# Reading the ThiS interface through antibody substitutions

ThiS, a thiamine biosynthesis protein from Bacillaceae, poses a mixed chemical problem. Its strands set hydrophobic side chains beside acidic ones, while its loops expose backbone groups. A binder has to cover the greasy parts without leaving the polar ones stranded.

Target sequence: MKLKINGDVVQVPDALKSVKELLEHLKLNDQIIIAEVNEEIIQNEKQNNTQIKENDKIELVRFVGGG

Starting antibody Fv: VH: EVQLVESGGGLVQPGGSLRLSCAASGFTISSKWMHWVRQAPGKGLEWVGWIYASEGLADYADSVKGRFTISADTSKNTAYLQMNSLRAEDTAVYYCARRVDSKTYWGQGTLVTVSS VL: DIQMTQSPSSLSASVGDRVTITCRASQDIYHNLAWYQQKPGKAPKLLIYSADTLESGVPSRFSGSGSGTDFTLTISSLQPEDFATYYCQQTLLMNFTFGQGTKVEIK

Modelled complex:
Amino acid sequence: MKLKINGDVVQVPDALKSVKELLEHLKLNDQIIIAEVNEEIIQNEKQNNTQIKENDKIELVRFVGGG
Amino acid sequence: EVQLVESGGGLVQPGGSLRLSCAASGFTISSKWMHWVRQAPGKGLEWVGWIYASEGLADYADSVKGRFTISADTSKNTAYLQMNSLRAEDTAVYYCARRVDSKTYWGQGTLVTVSS
Amino acid sequence: DIQMTQSPSSLSASVGDRVTITCRASQDIYHNLAWYQQKPGKAPKLLIYSADTLESGVPSRFSGSGSGTDFTLTISSLQPEDFATYYCQQTLLMNFTFGQGTKVEIK
Repeated sequence: MKLKINGDVVQVPDALKSVKELLEHLKLNDQIIIAEVNEEIIQNEKQNNTQIKENDKIELVRFVGGG
Repeated sequence: EVQLVESGGGLVQPGGSLRLSCAASGFTISSKWMHWVRQAPGKGLEWVGWIYASEGLADYADSVKGRFTISADTSKNTAYLQMNSLRAEDTAVYYCARRVDSKTYWGQGTLVTVSS
Repeated sequence: DIQMTQSPSSLSASVGDRVTITCRASQDIYHNLAWYQQKPGKAPKLLIYSADTLESGVPSRFSGSGSGTDFTLTISSLQPEDFATYYCQQTLLMNFTFGQGTKVEIK
């Protein structure tokens, strides 16, 4: 499936179902990543339950946190 | 057209404070990521931090964490960089930047000089 | 974290030379790469986005290539106005991660 990640088209396996699986595929799962899917911020605890689909617009940013 | 204009730079003593502004036009800052990037004289580009104004969410580079604060006033479509406890190594041109689709837009920059 | 390594850090060239600058990402970033030109006292100017797409108004002597981890900026025939510092930037994450820059100097 094709996704638009930070403005660029990225081809990923169709088997990926969730934002969490996408982050694992991109090798970003060792970081705290904030995802915006179709202009909506996805809370971290919802990443496993947020589905992704063909042509979704996704923005990703690393968040270290300020404590 | 997207346009960013920085202001507020100047000369300040070590330990002092300064507030930079980034006035945006051609888009609404409340719905998207805004960045501050700096460049020390003769050096490369260093990311300072970002804000997502509608969620009140911000993050910072380790070099400035605890000293700098990024904020936004959505009614003025303006982002701010509050710089406290300034050090000589904070001397740089400060840019605000915004990525729209595949492109990043930059302001012209504002110079901050930290010197006794 | 995604790291960008640029090579060379500087080079000297003559007008008319073909100049090649490389950028390597620490992980696959697909086509999510931009190239910038910066002259002293000026903001970075976007040259190329999406690895190989030329920004409007940028001369056709500039081109970008590559995908994945290895990327190249090429100036086919160097002009006097091209003496500047060039930066690559990964864009897979919104965190602005730049290469350390390549200074192109007149020989």

All structures and binding effects here, however plausible, are computed rather than measured. Numbering runs sequentially along each chain. Antibody residues carry HC (heavy chain) or LC (light chain), and unprefixed residues belong to ThiS. Each design modifies the baseline, the best version so far.

## Design 1

The modeled complex suggests that HC K32P, HC D59M and LC N32Y loosen binding sharply. Proline gives up a salt bridge to E59. Methionine lies against R62, F63 and V64 but drops the aspartate's hydrogen bonds to the V64 and G65 backbone. Tyrosine's added reach to I5 and V10 apparently cannot compensate.

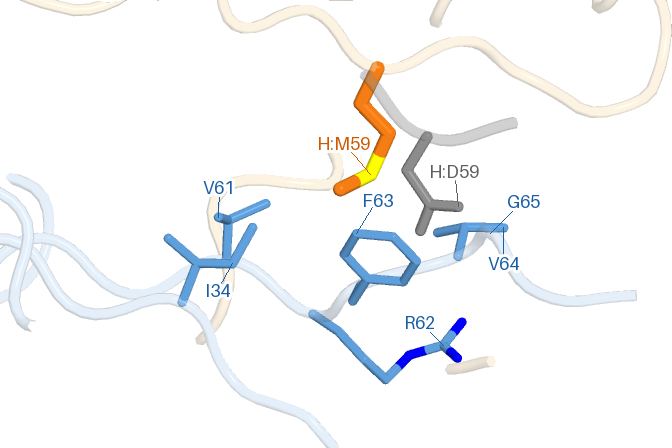
HC D59M near F63, V64 and G65, with the old side chain gray, the new one orange and target residues blue. Throughout, dashed lines are the polar contacts of just the one model drawn; the text goes by what most predictions agree on, which may be fewer bonds.

## Design 2

Here's the takeaway for HC D59E, LC Y30F and LC S50K: predicted binding deteriorates. Glutamate preserves the backbone hydrogen bonds, so the cost may lie elsewhere. Phenylalanine loses V10, and lysine touches D8 without the hydrogen bond that serine makes.

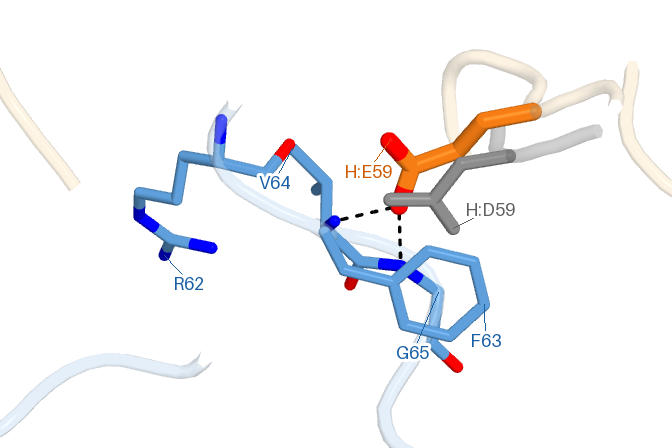
HC D59E beside R62, F63, V64 and G65.

## Design 3

Versus the baseline, HC W33Y with LC N32L is predicted to bind better. In CDR-H1, tyrosine keeps V61 but gives up I41 and a hydrogen bond to E59. In CDR-L1, leucine rests against D8 as asparagine does. HC D101 and LC H31 gain contacts while CDR-H3 loses polar ones, leaving the benefit unexplained. Both substitutions carry forward.

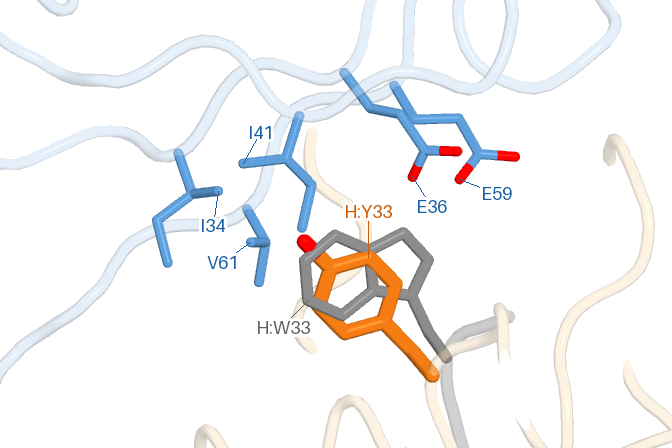
HC W33Y near I41, E59 and V61.

## Design 4

With HC Y52V and HC D59S, interaction with the target is expected to be strongly disfavored. Both CDR-H2 side chains shrink and may fall short: valine only grazes I41, and serine bonds to the V64 backbone but misses G65.

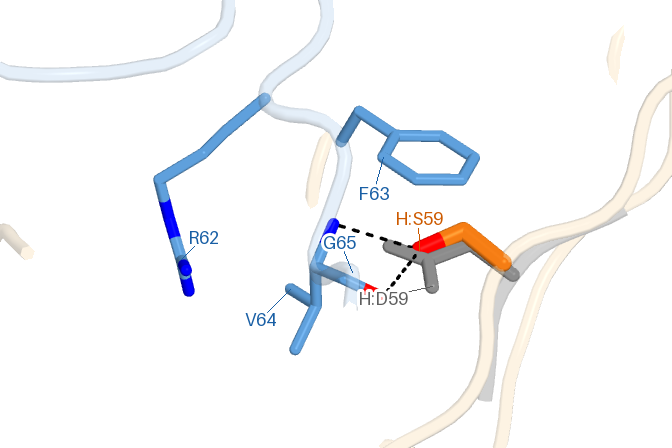
HC D59S beside F63, V64 and G65.

## Design 5

The model suggests that LC Y30L and LC N95P weaken binding. Leucine gives up tyrosine's hydrogen bond to H25 and most of its contact with V10 and L26. Proline, lacking a donor, loses the CDR-L3 hydrogen bond to the R62 backbone. Either could account for the drop.

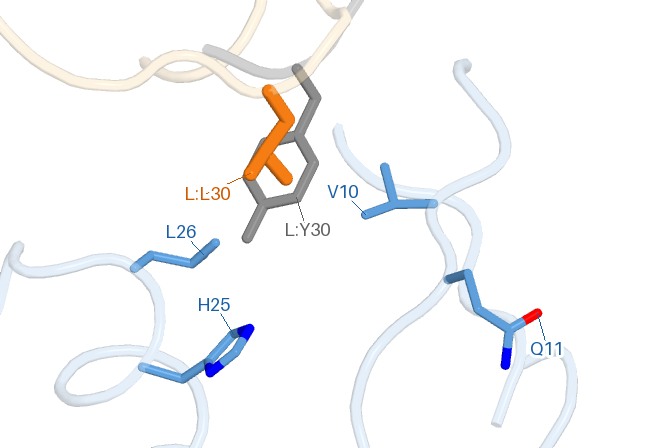
LC Y30L near V10, H25 and L26.

## Design 6

For HC W50V and LC H31F, predicted binding deteriorates badly. The complex cannot be placed reliably, so the new contacts are unknown. In the baseline, tryptophan spans I34, V61 and F63, a patch probably too wide for valine, while histidine meets D8.

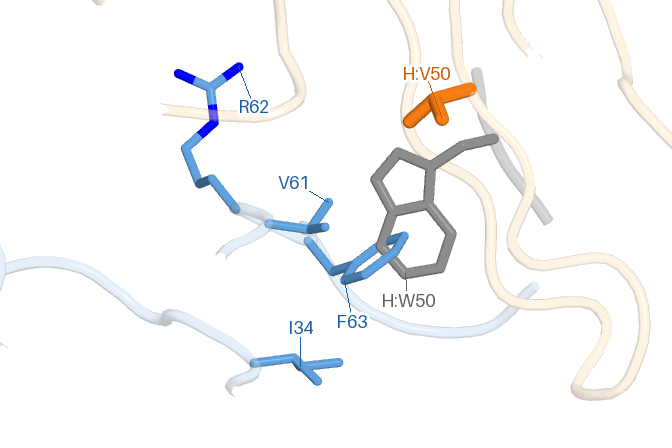
HC W50V with I34, V61 and F63.

## Design 7

Against the baseline, LC Y30F with LC L33F binds worse in the model. The ring at LC 30 keeps L26 but loses V10 and, without its hydroxyl, the bond to H25. LC 33 stays off the target, so any effect there is presumably indirect.

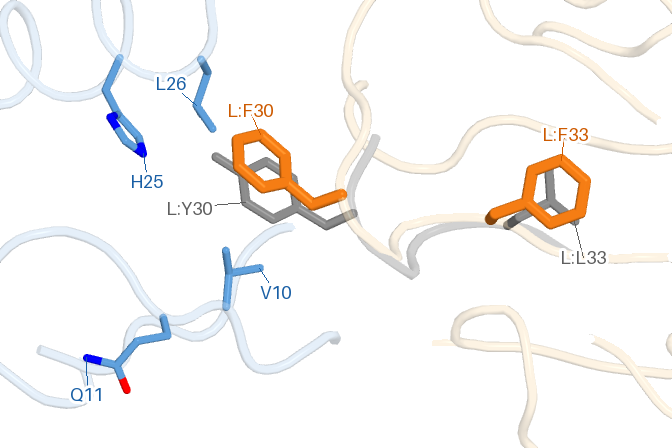
LC Y30F and LC L33F, shown with V10, H25 and L26.

## Design 8

Under HC E55Y and LC F96L, the predicted interaction is favored. Tyrosine replaces a charged side chain against hydrophobic I41, plausibly a better match. LC 96 makes no lasting target contact either way, though its contribution cannot be separated. Both join the baseline.

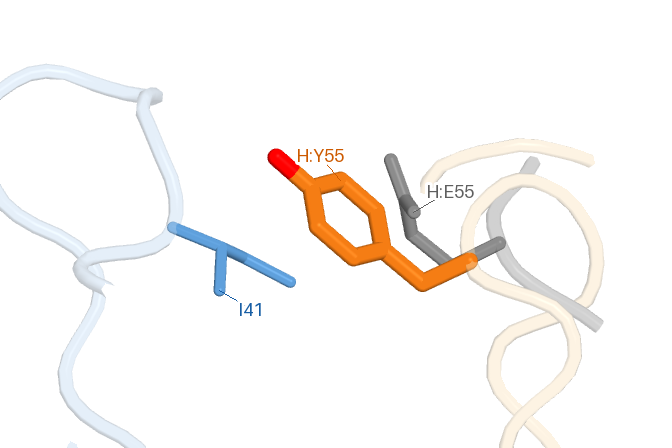
HC E55Y beside I41.

## Design 9

The modeled complex suggests that HC R99L, HC V100K and LC L33F tighten binding. In CDR-H3, leucine only brushes N6, as arginine does, and lysine comes just within reach of it. LC F33 stays clear of ThiS. These contacts do not explain the gain, but all three substitutions are kept.

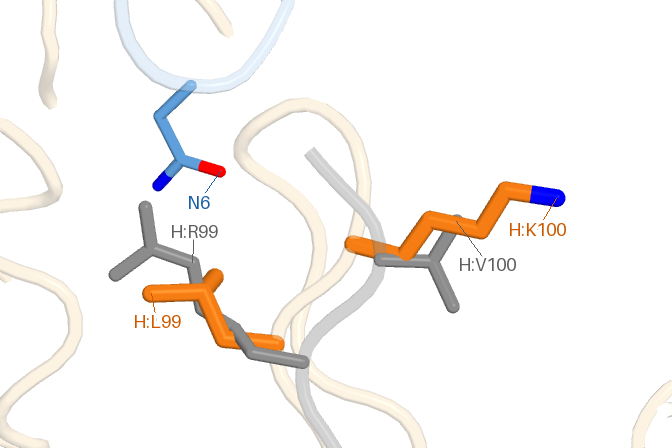
HC R99L and HC V100K near N6.

## Design 10

The takeaway for HC Y52I, HC D59W and LC Y30N: predicted binding falls steeply. Hydrogen bonds to E36, V64, G65 and H25 vanish, and both tyrosine replacements make only glancing contact. The new tryptophan covers I34 and F63 while HC W50 loses them, suggesting competition for one patch.

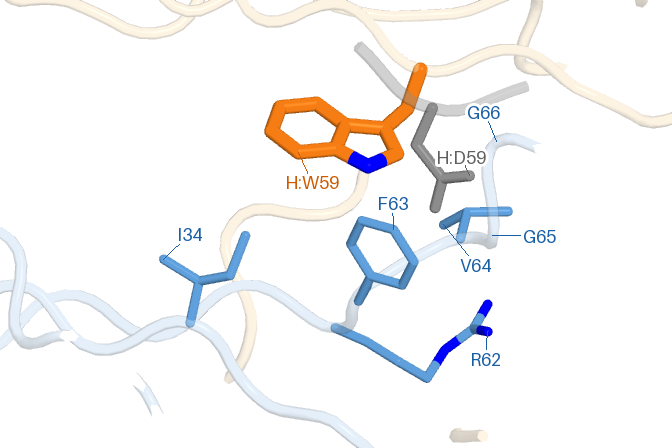
HC D59W near I34, F63, V64 and G65.

## Design 11

Versus the baseline, HC Y55W with LC L32W is predicted to bind far worse. HC 55 still meets I41, and LC 32 adds V10 and a bond to the I5 backbone. However, LC Y30 loses V10 and LC Q27 switches partners, so the extra bulk may crowd CDR-L1.

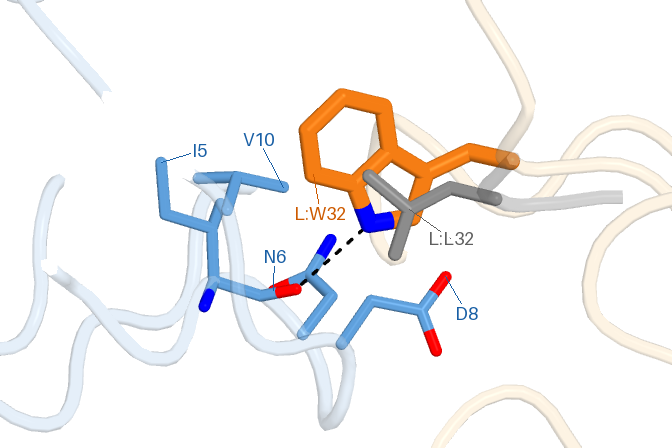
LC L32W near I5, D8 and V10.

## Design 12

With HC D59L and HC L99H, the modeled interaction is heavily disfavored. Histidine skims N6 much as leucine does. The likelier cause is HC 59, where leucine keeps F63 but cannot hydrogen-bond to the loop backbone. HC W50 and HC L57 also lose F63.

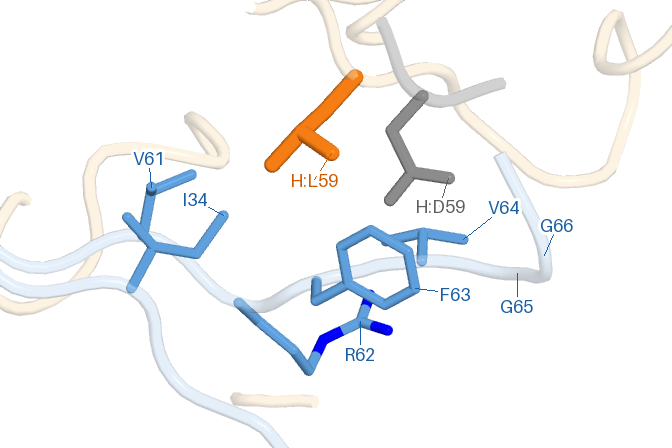
HC D59L beside F63, V64 and G65.

## Design 13

The model suggests that HC Y55F and HC D59V greatly loosen binding. Phenylalanine retains I41, and valine touches F63 and V64. Again the backbone hydrogen bonds disappear and HC W50 leaves F63, hinting that greasy contact is a poor trade here.

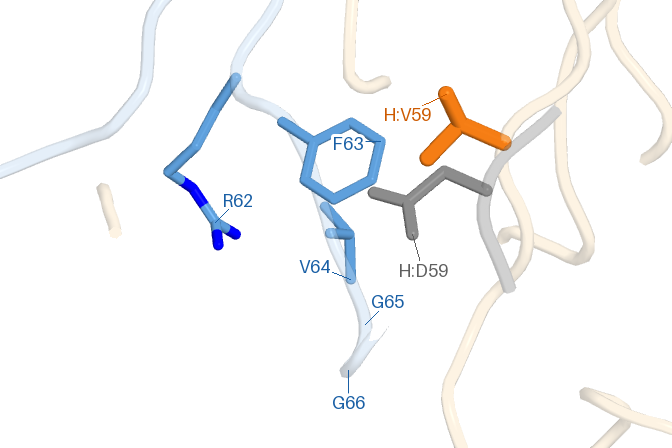
HC D59V beside F63, V64 and G65.

## Design 14

For LC S50R and LC N95V, predicted binding deteriorates sharply. Arginine looks like a natural partner for D8, yet it forms no salt bridge and trades serine's hydrogen bond for one to the G7 backbone. Valine stays against R62 but loses asparagine's bond to its backbone.

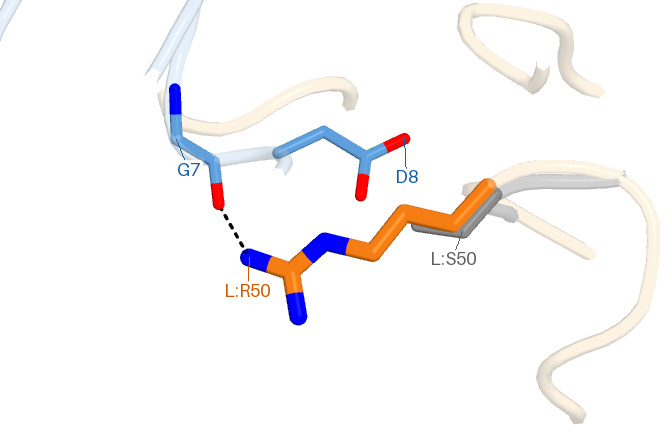
LC S50R near G7 and D8.

## Design 15

Versus the baseline, HC A58N with LC Y30F is predicted to bind about equally well. HC 58 remains at the fringe of F63. Phenylalanine loses the H25 bond but this time holds both V10 and L26, suggesting that ring contact matters more than the hydroxyl. The baseline stays unchanged.

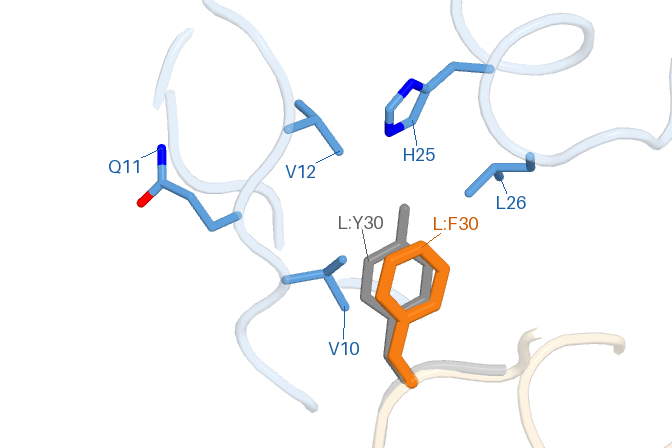
LC Y30F near V10, H25 and L26.

## Design 16

Under HC S102D and LC L93F, the predicted interaction is strongly disfavored, and no dependable bound arrangement emerges. The baseline serine hydrogen-bonds to N6 and D8, so aspartate could bring like charges together. Phenylalanine may also be too large for leucine's place against L28 and L60.

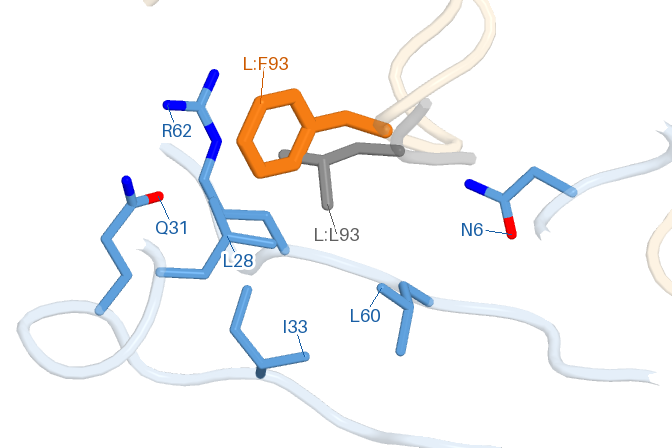
LC L93F with L28 and L60.

## Design 17

The modeled complex suggests that HC D59H and HC D101E loosen binding. Histidine keeps the bond to the V64 backbone but loses G65. Glutamate gains contact with G7 and bonds to N6 through its backbone, apparently too little to offset that loss.

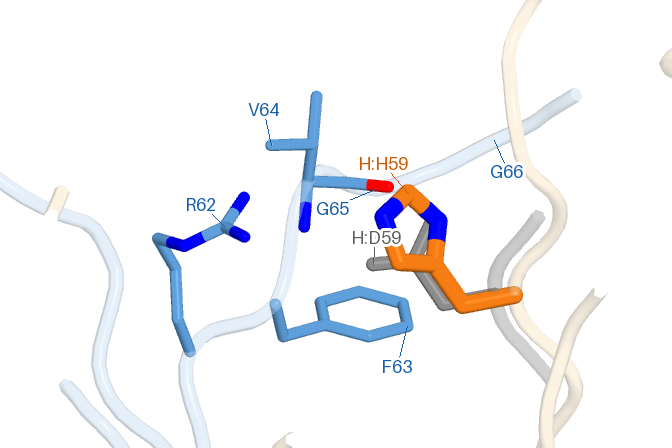
HC D59H beside F63, V64 and G65.

## Design 18

Here's the takeaway for HC S102Q, LC L93Y and LC M94R: predicted binding is much worse. Glutamine loses the hydrogen bond to D8 and the backbone pairing with N6. Tyrosine keeps L28 and L60 and adds R62. Arginine gains a salt bridge to E59 but gives up methionine's packing against L60, and burying its charge may be costly.

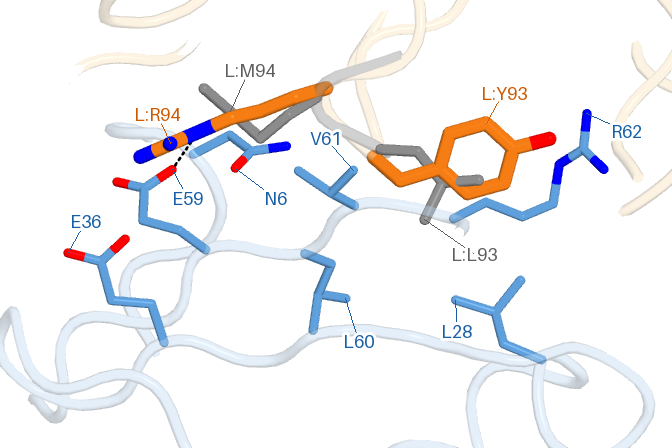
LC M94R and LC L93Y near L28, E59, L60 and V61.

## What ThiS wants from a binder

Design 9 is the best overall, with a confidently modeled interface and far better predicted binding than the start. It carries HC W33Y, E55Y, R99L and V100K, plus LC N32L, L33F and F96L.

Final sequence: VH: EVQLVESGGGLVQPGGSLRLSCAASGFTISSKYMHWVRQAPGKGLEWVGWIYASYGLADYADSVKGRFTISADTSKNTAYLQMNSLRAEDTAVYYCARLKDSKTYWGQGTLVTVSS VL: DIQMTQSPSSLSASVGDRVTITCRASQDIYHLFAWYQQKPGKAPKLLIYSADTLESGVPSRFSGSGSGTDFTLTISSLQPEDFATYYCQQTLLMNLTFGQGTKVEIK

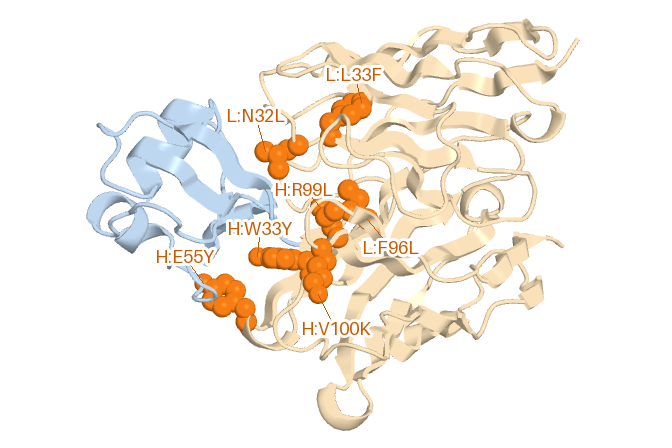
The whole final complex, with ThiS pale blue, the antibody pale orange and changed side chains as orange spheres.

Because substitutions come in groups, single-position preferences are inferences. The predictions favor aromatics over the hydrophobic patches: HC W50 across I34, V61 and F63, HC Y33 on V61, HC Y52 and HC Y55 on I41, and a ring at LC 30 over V10 and L26. Medium-sized nonpolar side chains suit LC 32 near I5, and LC 93 and LC 94 around L60.

They also favor compact hydrogen-bonding side chains: HC D59 at the V64 and G65 backbone, LC N95 at the R62 backbone, and HC S102 and LC S50 at D8. Every design that replaces one of these fares worse in the model. Avoid hydrophobic residues at HC 59, shrinking the contact aromatics, extra bulk at LC 32 or LC 93, and assuming that a positive charge will pay off simply because an acid is nearby.